A tyrosine, set in a strand and able to offer both an aromatic face and a hydrogen bond, distinguishes this site on a PepSY domain-containing protein from Pseudomonadota. The binder is an antibody Fv, numbered sequentially along each chain. Every structure and outcome here is a prediction, and no binding has been measured.

Target: MQQLYAEIKKSSKYAHQAVQAQRQGMPYPFQVHIEDDKDGYVVLGGYGGRYRLEDVDLFVIDEQGRKVRIN

Starting design: VH: QVQLQQSGPGLVKPSQTLSLTCAISGDSITSSGIAWNWIRQSPSRGLEWLGRIYYKSRWYNDYALSVKSRITINPDTSKNQFSLQLNSVTPEDTAVYYCARANQYITLSADIWGQGTLVTVSS VL: DIQMTQSPSSLSASVGDRVTITCRASQTVLKLLAWYQQKPGKAPKLLIYAASILHSGVPSRFSGSGSGTDFTLTISSLQPEDFATYYCQQSFKGLTFGQGTKVEIK

Computed backbone of the complex, before any changes:
């Protein structure tokens, strides 16, 4: 299954979590998966555990670490 | 230069097992970030993904729900090949079957396809 | 399953025309959409992945756009070798293909 990665948008009210996660040594961009929700998708993973699509930039990452944005 | 060469019988009787093989050259079946797929095409249903396998420390598989109870895809690393077995076929399984390589790290888009094998399910 | 619906089912155009084909997903697939070209008797050929990224060796007259549920393949100046059927494919949840759009050259 293709692994997805997320960065929290700087415009999000959760942007501080990116800095805090990195200070704690968590990998960033962090690994996520997407689940269906009644009105759209929810992003699961990272420091906060749960994000809306609008709060994150989503990527796939190749073996060389190159990011391809998918949202 | 990666190439996929298909082989297998083109005629299968109803209730029997459809078996095809895809031989890989120019790449390894255990290559990181690569998935090996089977896809079929018929006039009535168009292109239909059947399933895939990939190696990530061990073998993983994903099968389409429509065929999950009947399908098996196996690697053969010593021959650098992978196979399709579809059990209990009916005439609705008549199609051109393709194997295809897809890059899991970029988009799972199938960039290399086999030549296709017409399989007819008929008495 | 995510359903992919292409429009139109077929079209006829002259060499040099701008051709636009659309693909709609039943639910968002983000940008995880590919376009393929298929000529009679041959396997599909990848044109575009990630909605808009041109695959290696594909002529620049092909372009893709869209995100979410609505996607477009454009051929800016149709050439005789572009006679083919075109398919979209999502890869966000499983893999599903559109039903195809046949492009005929007048």
């Amino acid at each position: 299954m293709q692994q997805l990665y997320a960065e929290i948008k700087k415009s999000s009210k959760y942007a501080h979590q990116a800095v805090q996660a990195q200070r704690q040594g968590m990998p960033y961009p962090f690994q996520v998966h997407i689940e269906d929700d009644k009105d759209g998708y929810v992003v699961l993973g990272g420091y906060g555990g749960r994000y809306r699509l609008e709060d994150v930039d989503l990527f796939v990452i190749d073996e060389q670490g190159r990011k391809v944005r998918i949202n | 230069q990666v190439q996929l060469q298909q082989s297998g019988p083109g005629l299968v009787k109803p209730s029997q097992t459809l078996s095809l093989t895809c031989a890989i050259s120019g790449d390894s079946i255990t290559s990181s970030g690569i998935a090996w797929n089977w896809i079929r095409q018929s006039p009535s249903r168009g292109l239909e993904w059947l399933g895939r396998i990939y190696y990530k420390s061990r073998w993983y598989n994903d099968y389409a729900l429509s065929v999950k109870s009947r399908i098996t895809i196996n690697p053969d690393t010593s021959k650098n090949q992978f196979s399709l077995q579809l059990n209990s076929v009916t005439p609705e399984d008549t199609a051109v079957y393709y194997c295809a390589r897809a890059n899991q790290y970029i988009t799972l888009s199938a960039d290399i396809w086999g030549q296709g094998t017409l399989v007819t399910v008929s008495s | 399953d995510i359903q992919m619906t292409q429009s139109p089912s077929s079209l006829s155009a002259s060499v040099g025309d701008r051709v636009t084909i659309t693909c709609r997903a039943s639910q968002t697939v983000l940008k995880l959409l590919a376009w393929y070209q298929q000529k009679p008797g041959k396997a599909p050929k990848l044109l575009i992945y990630a909605a808009s990224i041109l695959h290696s060796g594909v002529p620049s007259r092909f372009s893709g756009s869209g995100s979410g549920t609505d996607f477009t393949l454009t051929i800016s100046s149709l050439q005789p070798e572009d006679f083919a059927t075109y398919y979209c494919q999502q890869s966000f949840k499983g893999l599903t293909f559109g039903q195809g759009t046949k492009v005929e050259i007048k």

In the starting model, the light chain meets that tyrosine, target Tyr41, along with target Ile34, Asp36 and Ile70. The heavy chain covers target Met1, Gln2 and Ile61 to Glu63. This design is the first lead, and a variant's mutations carry forward only if it becomes the new lead.

The first variant combines heavy-chain p.Leu108Ile and light-chain p.Leu32Pro, replacing leucines that rest on target Gln2 and Ile70, respectively. Its affinity is estimated to be lower than the current lead's. The isoleucine finds no lasting contact and the proline only grazes target Ile70, suggesting that leucine's reach matters at one or both positions.

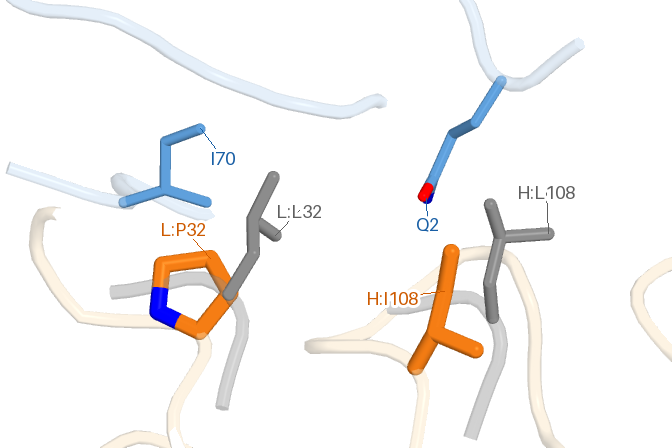
Light-chain p.Leu32Pro and heavy-chain p.Leu108Ile, with old side chains gray, new ones orange, and target Gln2 and Ile70 blue. These views use one predicted model apiece and draw its polar contacts as dashes; the text follows the consensus of the predictions, so the two can differ.

Heavy-chain p.Tyr105Ile removes a ring lying along target Ile61, Asp62 and Glu63, while heavy-chain p.Ile106Arg changes a residue with no regular partner. Predicted binding holds steady, and the lead stays. The new isoleucine meets target Val60, Ile61, Asp62 and Val68, and the arginine remains unengaged. Added nonpolar contact may offset backbone hydrogen bonds lost to target Gln2 and Tyr41.

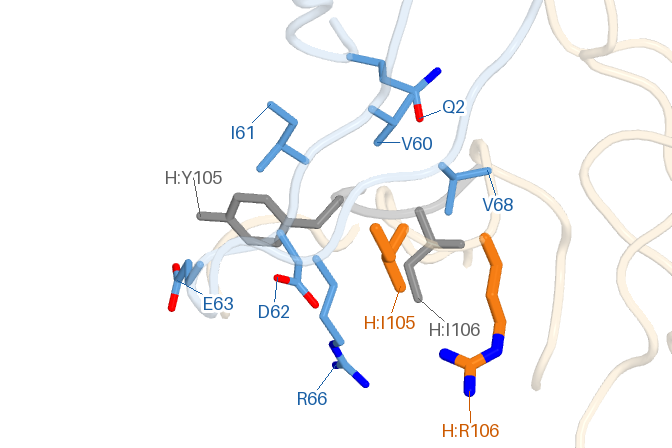
Heavy-chain p.Tyr105Ile and p.Ile106Arg beside target Val60 to Glu63 and Val68.

Heavy-chain p.Tyr105Met replaces the same ring, and light-chain p.Phe92Tyr adds a hydroxyl to a side chain touching target Ile34 and Tyr41. With these, the binder is expected to grip far worse. No reliable pose emerges, so contacts cannot apportion the loss.

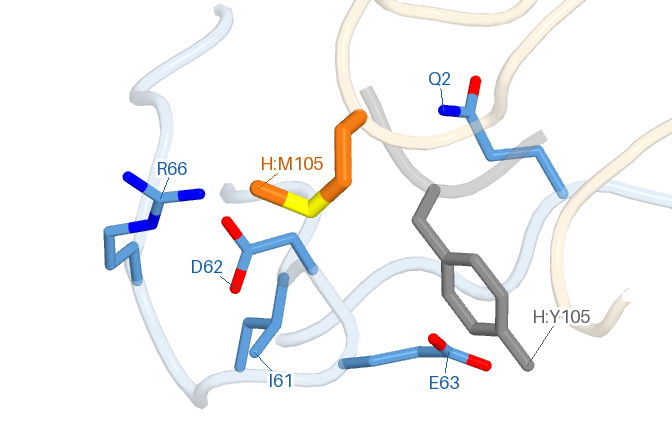
Heavy-chain p.Tyr105Met laid onto the earlier pose, near target Ile61, Asp62 and Glu63.

Consider heavy-chain p.Ser32Arg, at a position without steady contact, and heavy-chain p.Thr107His, where threonine brushes target Gln2. The pair greatly hurts predicted binding. The complex cannot be placed with confidence; either larger side chain might be hard to accommodate.

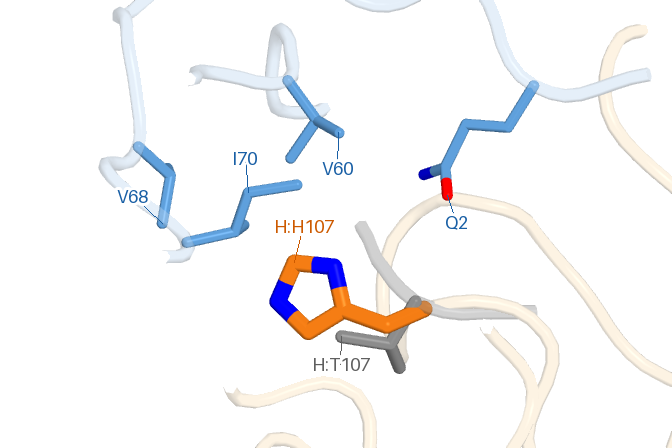
Heavy-chain p.Thr107His among target Gln2, Val60, Val68 and Ile70.

Heavy-chain p.Thr107Tyr alters that same threonine, and light-chain p.Thr28Trp replaces one that lies against target Tyr41 and hydrogen-bonds to it through the backbone. The computed consequence is much worse binding. The pose is unresolved, leaving crowding by the new rings a conjecture.

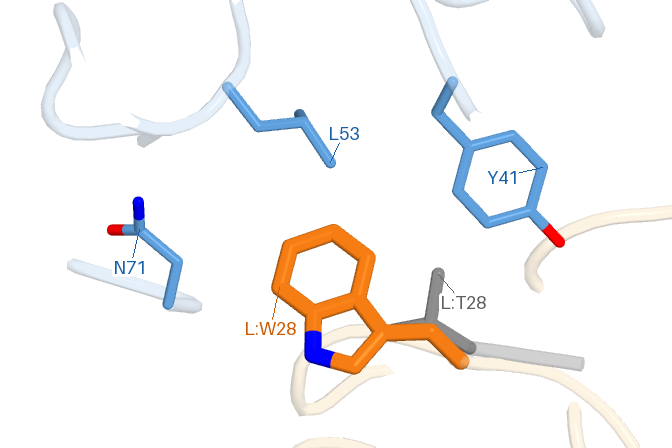
Light-chain p.Thr28Trp with target Tyr41, Leu53 and Asn71.

Heavy-chain p.Ile106Met, at an unengaged position, accompanies light-chain p.Lys31Leu, where lysine touches target Ile70 and pairs with its backbone. Estimated affinity falls below the current lead's. The leucine keeps both interactions and adds target Asn71, so contacts do not explain the decline.

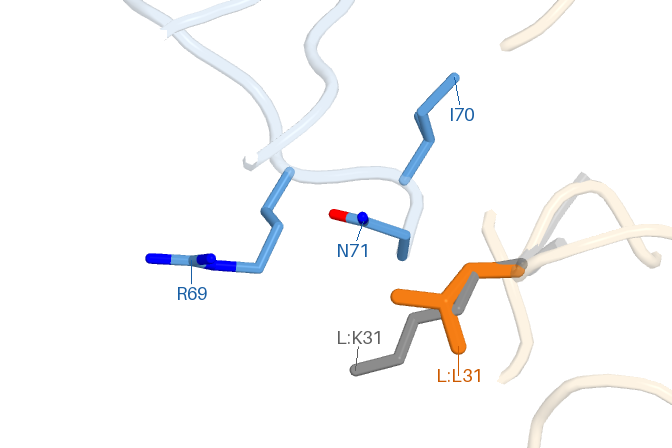
Light-chain p.Lys31Leu beside target Arg69, Ile70 and Asn71.

Heavy-chain p.Ile106Ser changes the unengaged isoleucine, and light-chain p.Phe92Tyr again modifies the ring against target Ile34 and Tyr41. Modelled binding deteriorates sharply, with no dependable pose. Both variants bearing this tyrosine fare badly, hinting that its hydroxyl is unwelcome near nonpolar target Ile34, though neither isolates it.

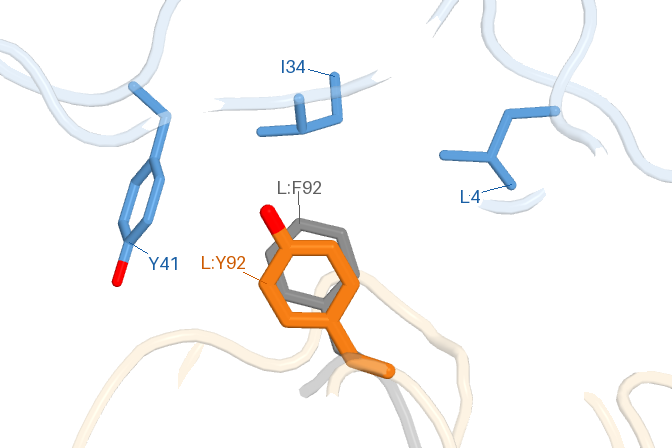
Light-chain p.Phe92Tyr with target Leu4, Ile34 and Tyr41.

Heavy-chain p.Ile29Val trims a residue without lasting contact, and heavy-chain p.Gln104Asn shortens one whose backbone bonds to target Gln2. With these, the binder is predicted to grip better, and it becomes the current lead. The asparagine retains that bond and adds hydrogen bonds to target Gln2 and the backbone of target Gln3, plausibly because its amide is better placed. Light-chain Ile53 also gains target Val68, while light-chain Thr28 loses its bond to target Tyr41.

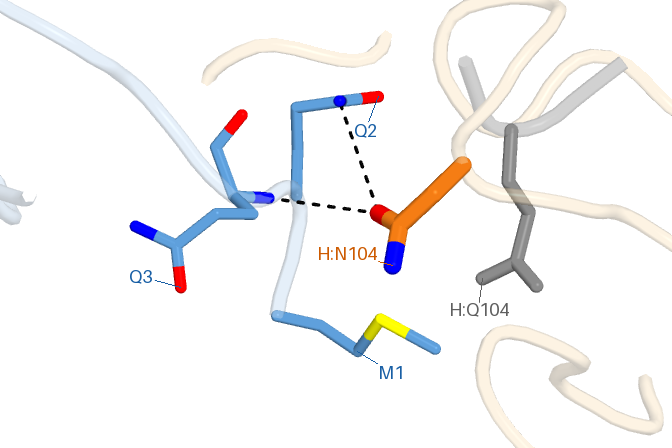
Heavy-chain p.Gln104Asn beside target Met1, Gln2 and Gln3.

Take next heavy-chain p.Asn104Leu, which removes that bonding amide, and light-chain p.Leu30Gly, which removes a side chain resting on target Ile70. They severely hurt predicted binding. No trustworthy pose remains, and lost polar bonds, lost packing or a looser loop could each contribute.

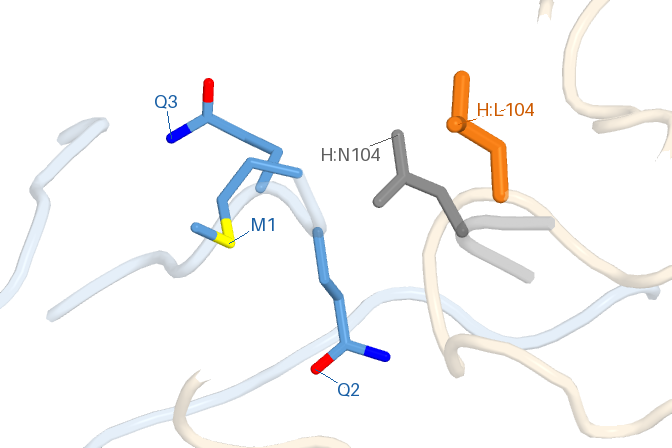
Heavy-chain p.Asn104Leu with target Met1, Gln2 and Gln3.

Heavy-chain p.Lys56Gln alters a residue grazing target Gln3, and heavy-chain p.Thr107Leu one grazing target Gln2 and Val60. In the model, binding worsens greatly. Leucine settles on target Val60, but heavy-chain Asn104 loses a hydrogen bond to target Gln2 and light-chain Ile53 leaves target Val68. Extra bulk may disturb neighboring contacts.

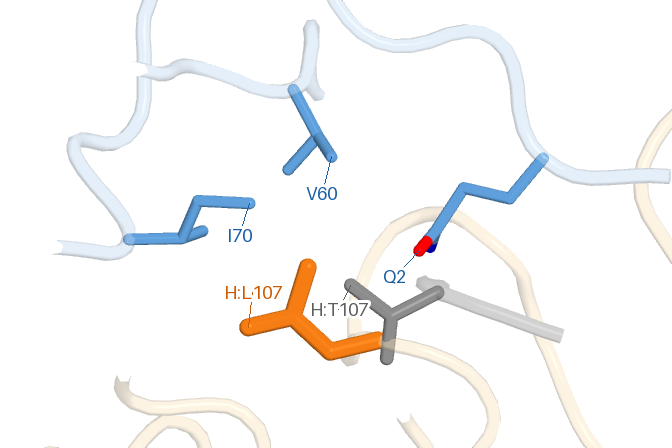
Heavy-chain p.Thr107Leu among target Gln2, Val60 and Ile70.

Heavy-chain p.Tyr54Met replaces a ring on target Met1, and light-chain p.Lys93Leu a lysine that forms a salt bridge with target Asp36 and touches target Tyr41. Affinity is estimated to be lower than the current lead's. The methionine scarcely reaches target Met1, and the leucine keeps target Tyr41 but cannot pair with a charge. New contacts, including a hydrogen bond from light-chain Gln27 to target Asp36, apparently fail to compensate.

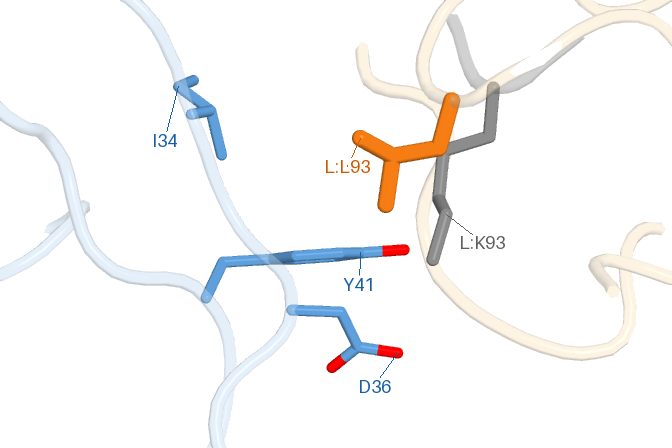
Light-chain p.Lys93Leu near target Ile34, Asp36 and Tyr41.

Heavy-chain p.Asn104Gln reverts the residue bonded to target Gln2 and Gln3, while light-chain p.Phe92Leu replaces the ring on target Ile34 and Tyr41. Predicted binding improves, making this the current lead. The glutamine keeps only its backbone bond, and the leucine touches only target Tyr41. However, light-chain Gln27 now lies against that tyrosine and light-chain Thr28 regains its bond to it, so the smaller leucine may let the neighboring loop settle.

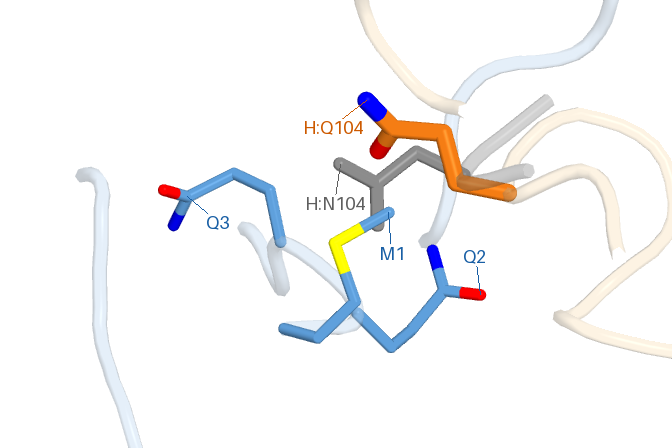
Heavy-chain p.Asn104Gln beside target Met1, Gln2 and Gln3.

Heavy-chain p.Gly33Ala changes a residue without steady contact, and light-chain p.Leu92Phe restores the ring where leucine meets target Tyr41. With these, the expected grip is worse. Phenylalanine recovers target Ile34 and alanine stays unengaged, so contacts offer no explanation. The result fits a preference for leucine, although losing glycine could also cost something.

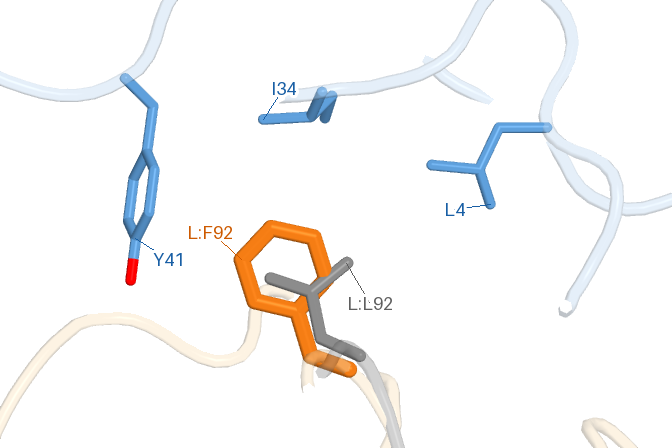
Light-chain p.Leu92Phe with target Leu4, Ile34 and Tyr41.

Now consider heavy-chain p.Leu108Phe, at a contact with target Met1 and Gln2, and light-chain p.Leu30Thr, at one with target Leu53 and Ile70. The pair hurts computed binding. Phenylalanine keeps both partners, but threonine holds only target Ile70, perhaps being too short and polar to span this hydrophobic patch.

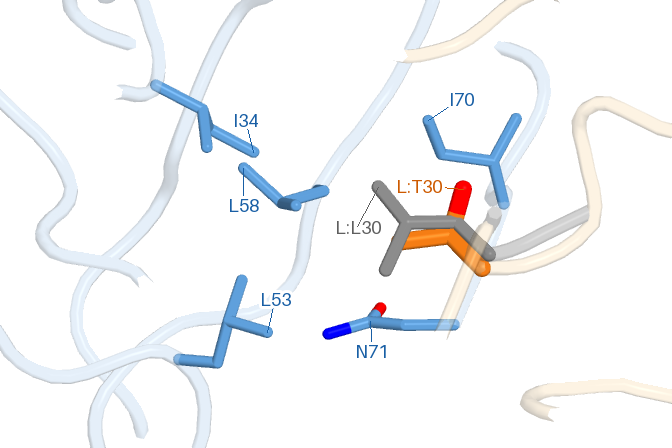
Light-chain p.Leu30Thr near target Leu53, Leu58 and Ile70.

Light-chain p.Leu32Trp and p.Leu92Trp replace leucines on target Ile70 and Tyr41, respectively. The predicted result is far weaker binding. No convincing pose is found, possibly because one or both indole rings lack room.

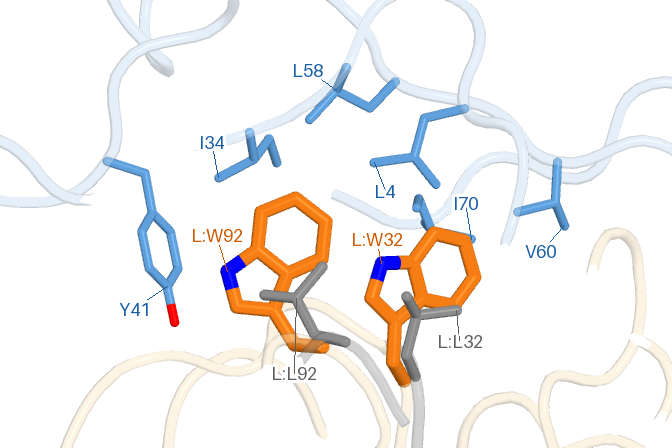
Light-chain p.Leu32Trp and p.Leu92Trp laid onto the earlier pose, with target Ile34, Tyr41 and Ile70.

Heavy-chain p.Arg52Tyr changes a residue against target Met1, and light-chain p.Lys31Trp the lysine that touches target Ile70 and pairs with its backbone. Estimated affinity is far below the current lead's. The tyrosine bonds to the backbone of target Met1, but the pose shifts. The tryptophan touches target Ile70 without the backbone pairing, heavy-chain Tyr54 leaves target Met1, and light-chain Lys93 leaves target Tyr41. These losses probably outweigh the new bond.

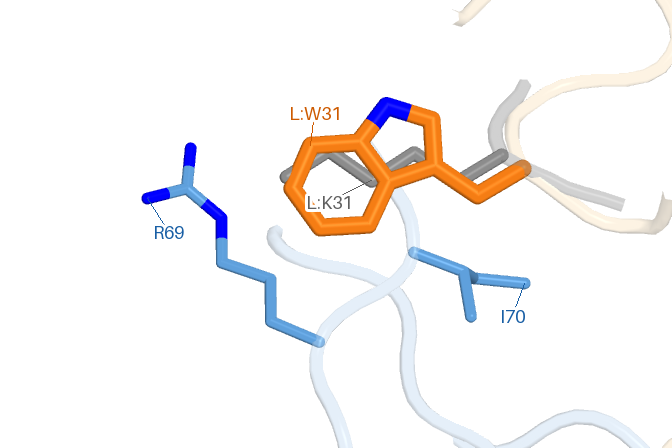
Light-chain p.Lys31Trp beside target Arg69 and Ile70.

Heavy-chain p.Ile106Leu and light-chain p.Gly94Leu both alter residues with no lasting target contact. Modelled binding improves, and the variant becomes the lead. Heavy-chain Leu106 reaches target Glu63, while light-chain Leu94 remains unengaged. Light-chain Tyr49 gains target Asp62 and Glu63, and heavy-chain Tyr54 bonds to the backbone of target Met1, although heavy-chain Arg52 and light-chain Gln27 lose contacts. The loops may be seating differently, but neither mutation can take sole credit.

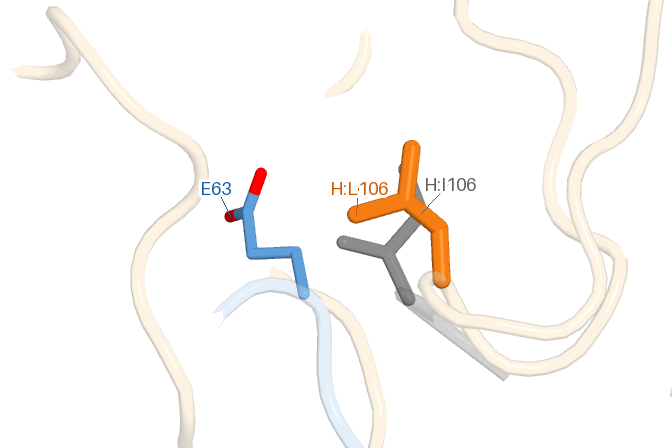
Heavy-chain p.Ile106Leu with target Glu63.

This last variant is the best overall, with predicted binding far better than at the start. It carries heavy-chain p.Ile29Val and p.Ile106Leu and light-chain p.Phe92Leu and p.Gly94Leu.

Final design: VH: QVQLQQSGPGLVKPSQTLSLTCAISGDSVTSSGIAWNWIRQSPSRGLEWLGRIYYKSRWYNDYALSVKSRITINPDTSKNQFSLQLNSVTPEDTAVYYCARANQYLTLSADIWGQGTLVTVSS VL: DIQMTQSPSSLSASVGDRVTITCRASQTVLKLLAWYQQKPGKAPKLLIYAASILHSGVPSRFSGSGSGTDFTLTISSLQPEDFATYYCQQSLKLLTFGQGTKVEIK

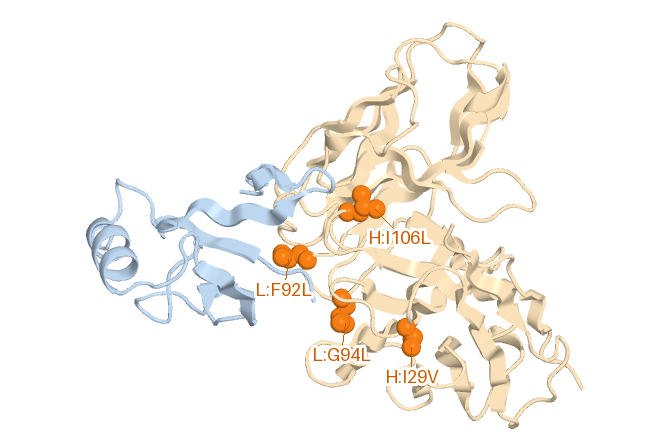
The final complex, with the target pale blue, the binder pale orange and side chains differing from the start as orange spheres.

Since all mutations come in pairs, preferences at single positions are inferences. Around target Tyr41, the predictions favor moderate size: light-chain Thr28 for packing and a backbone bond, light-chain Leu92 for nonpolar contact, and light-chain Lys93 for a positive charge opposite target Asp36. At target Ile70, they favor the aliphatic light-chain Leu30 and Leu32, with light-chain Lys31 pairing backbone to backbone.

At the target's amino terminus, they favor the ring of heavy-chain Tyr54, the packing of heavy-chain Leu108 and an amide side chain at heavy-chain position 104. Target Ile61 to Glu63 suit heavy-chain Tyr105 and Leu106 with light-chain Tyr49, though isoleucine appears tolerable at heavy-chain position 105. The predictions disfavor enlarging heavy-chain Thr107, shortening light-chain Leu30, placing tyrosine at light-chain position 92, and introducing tryptophan at the light-chain contacts with target Tyr41 and Ile70.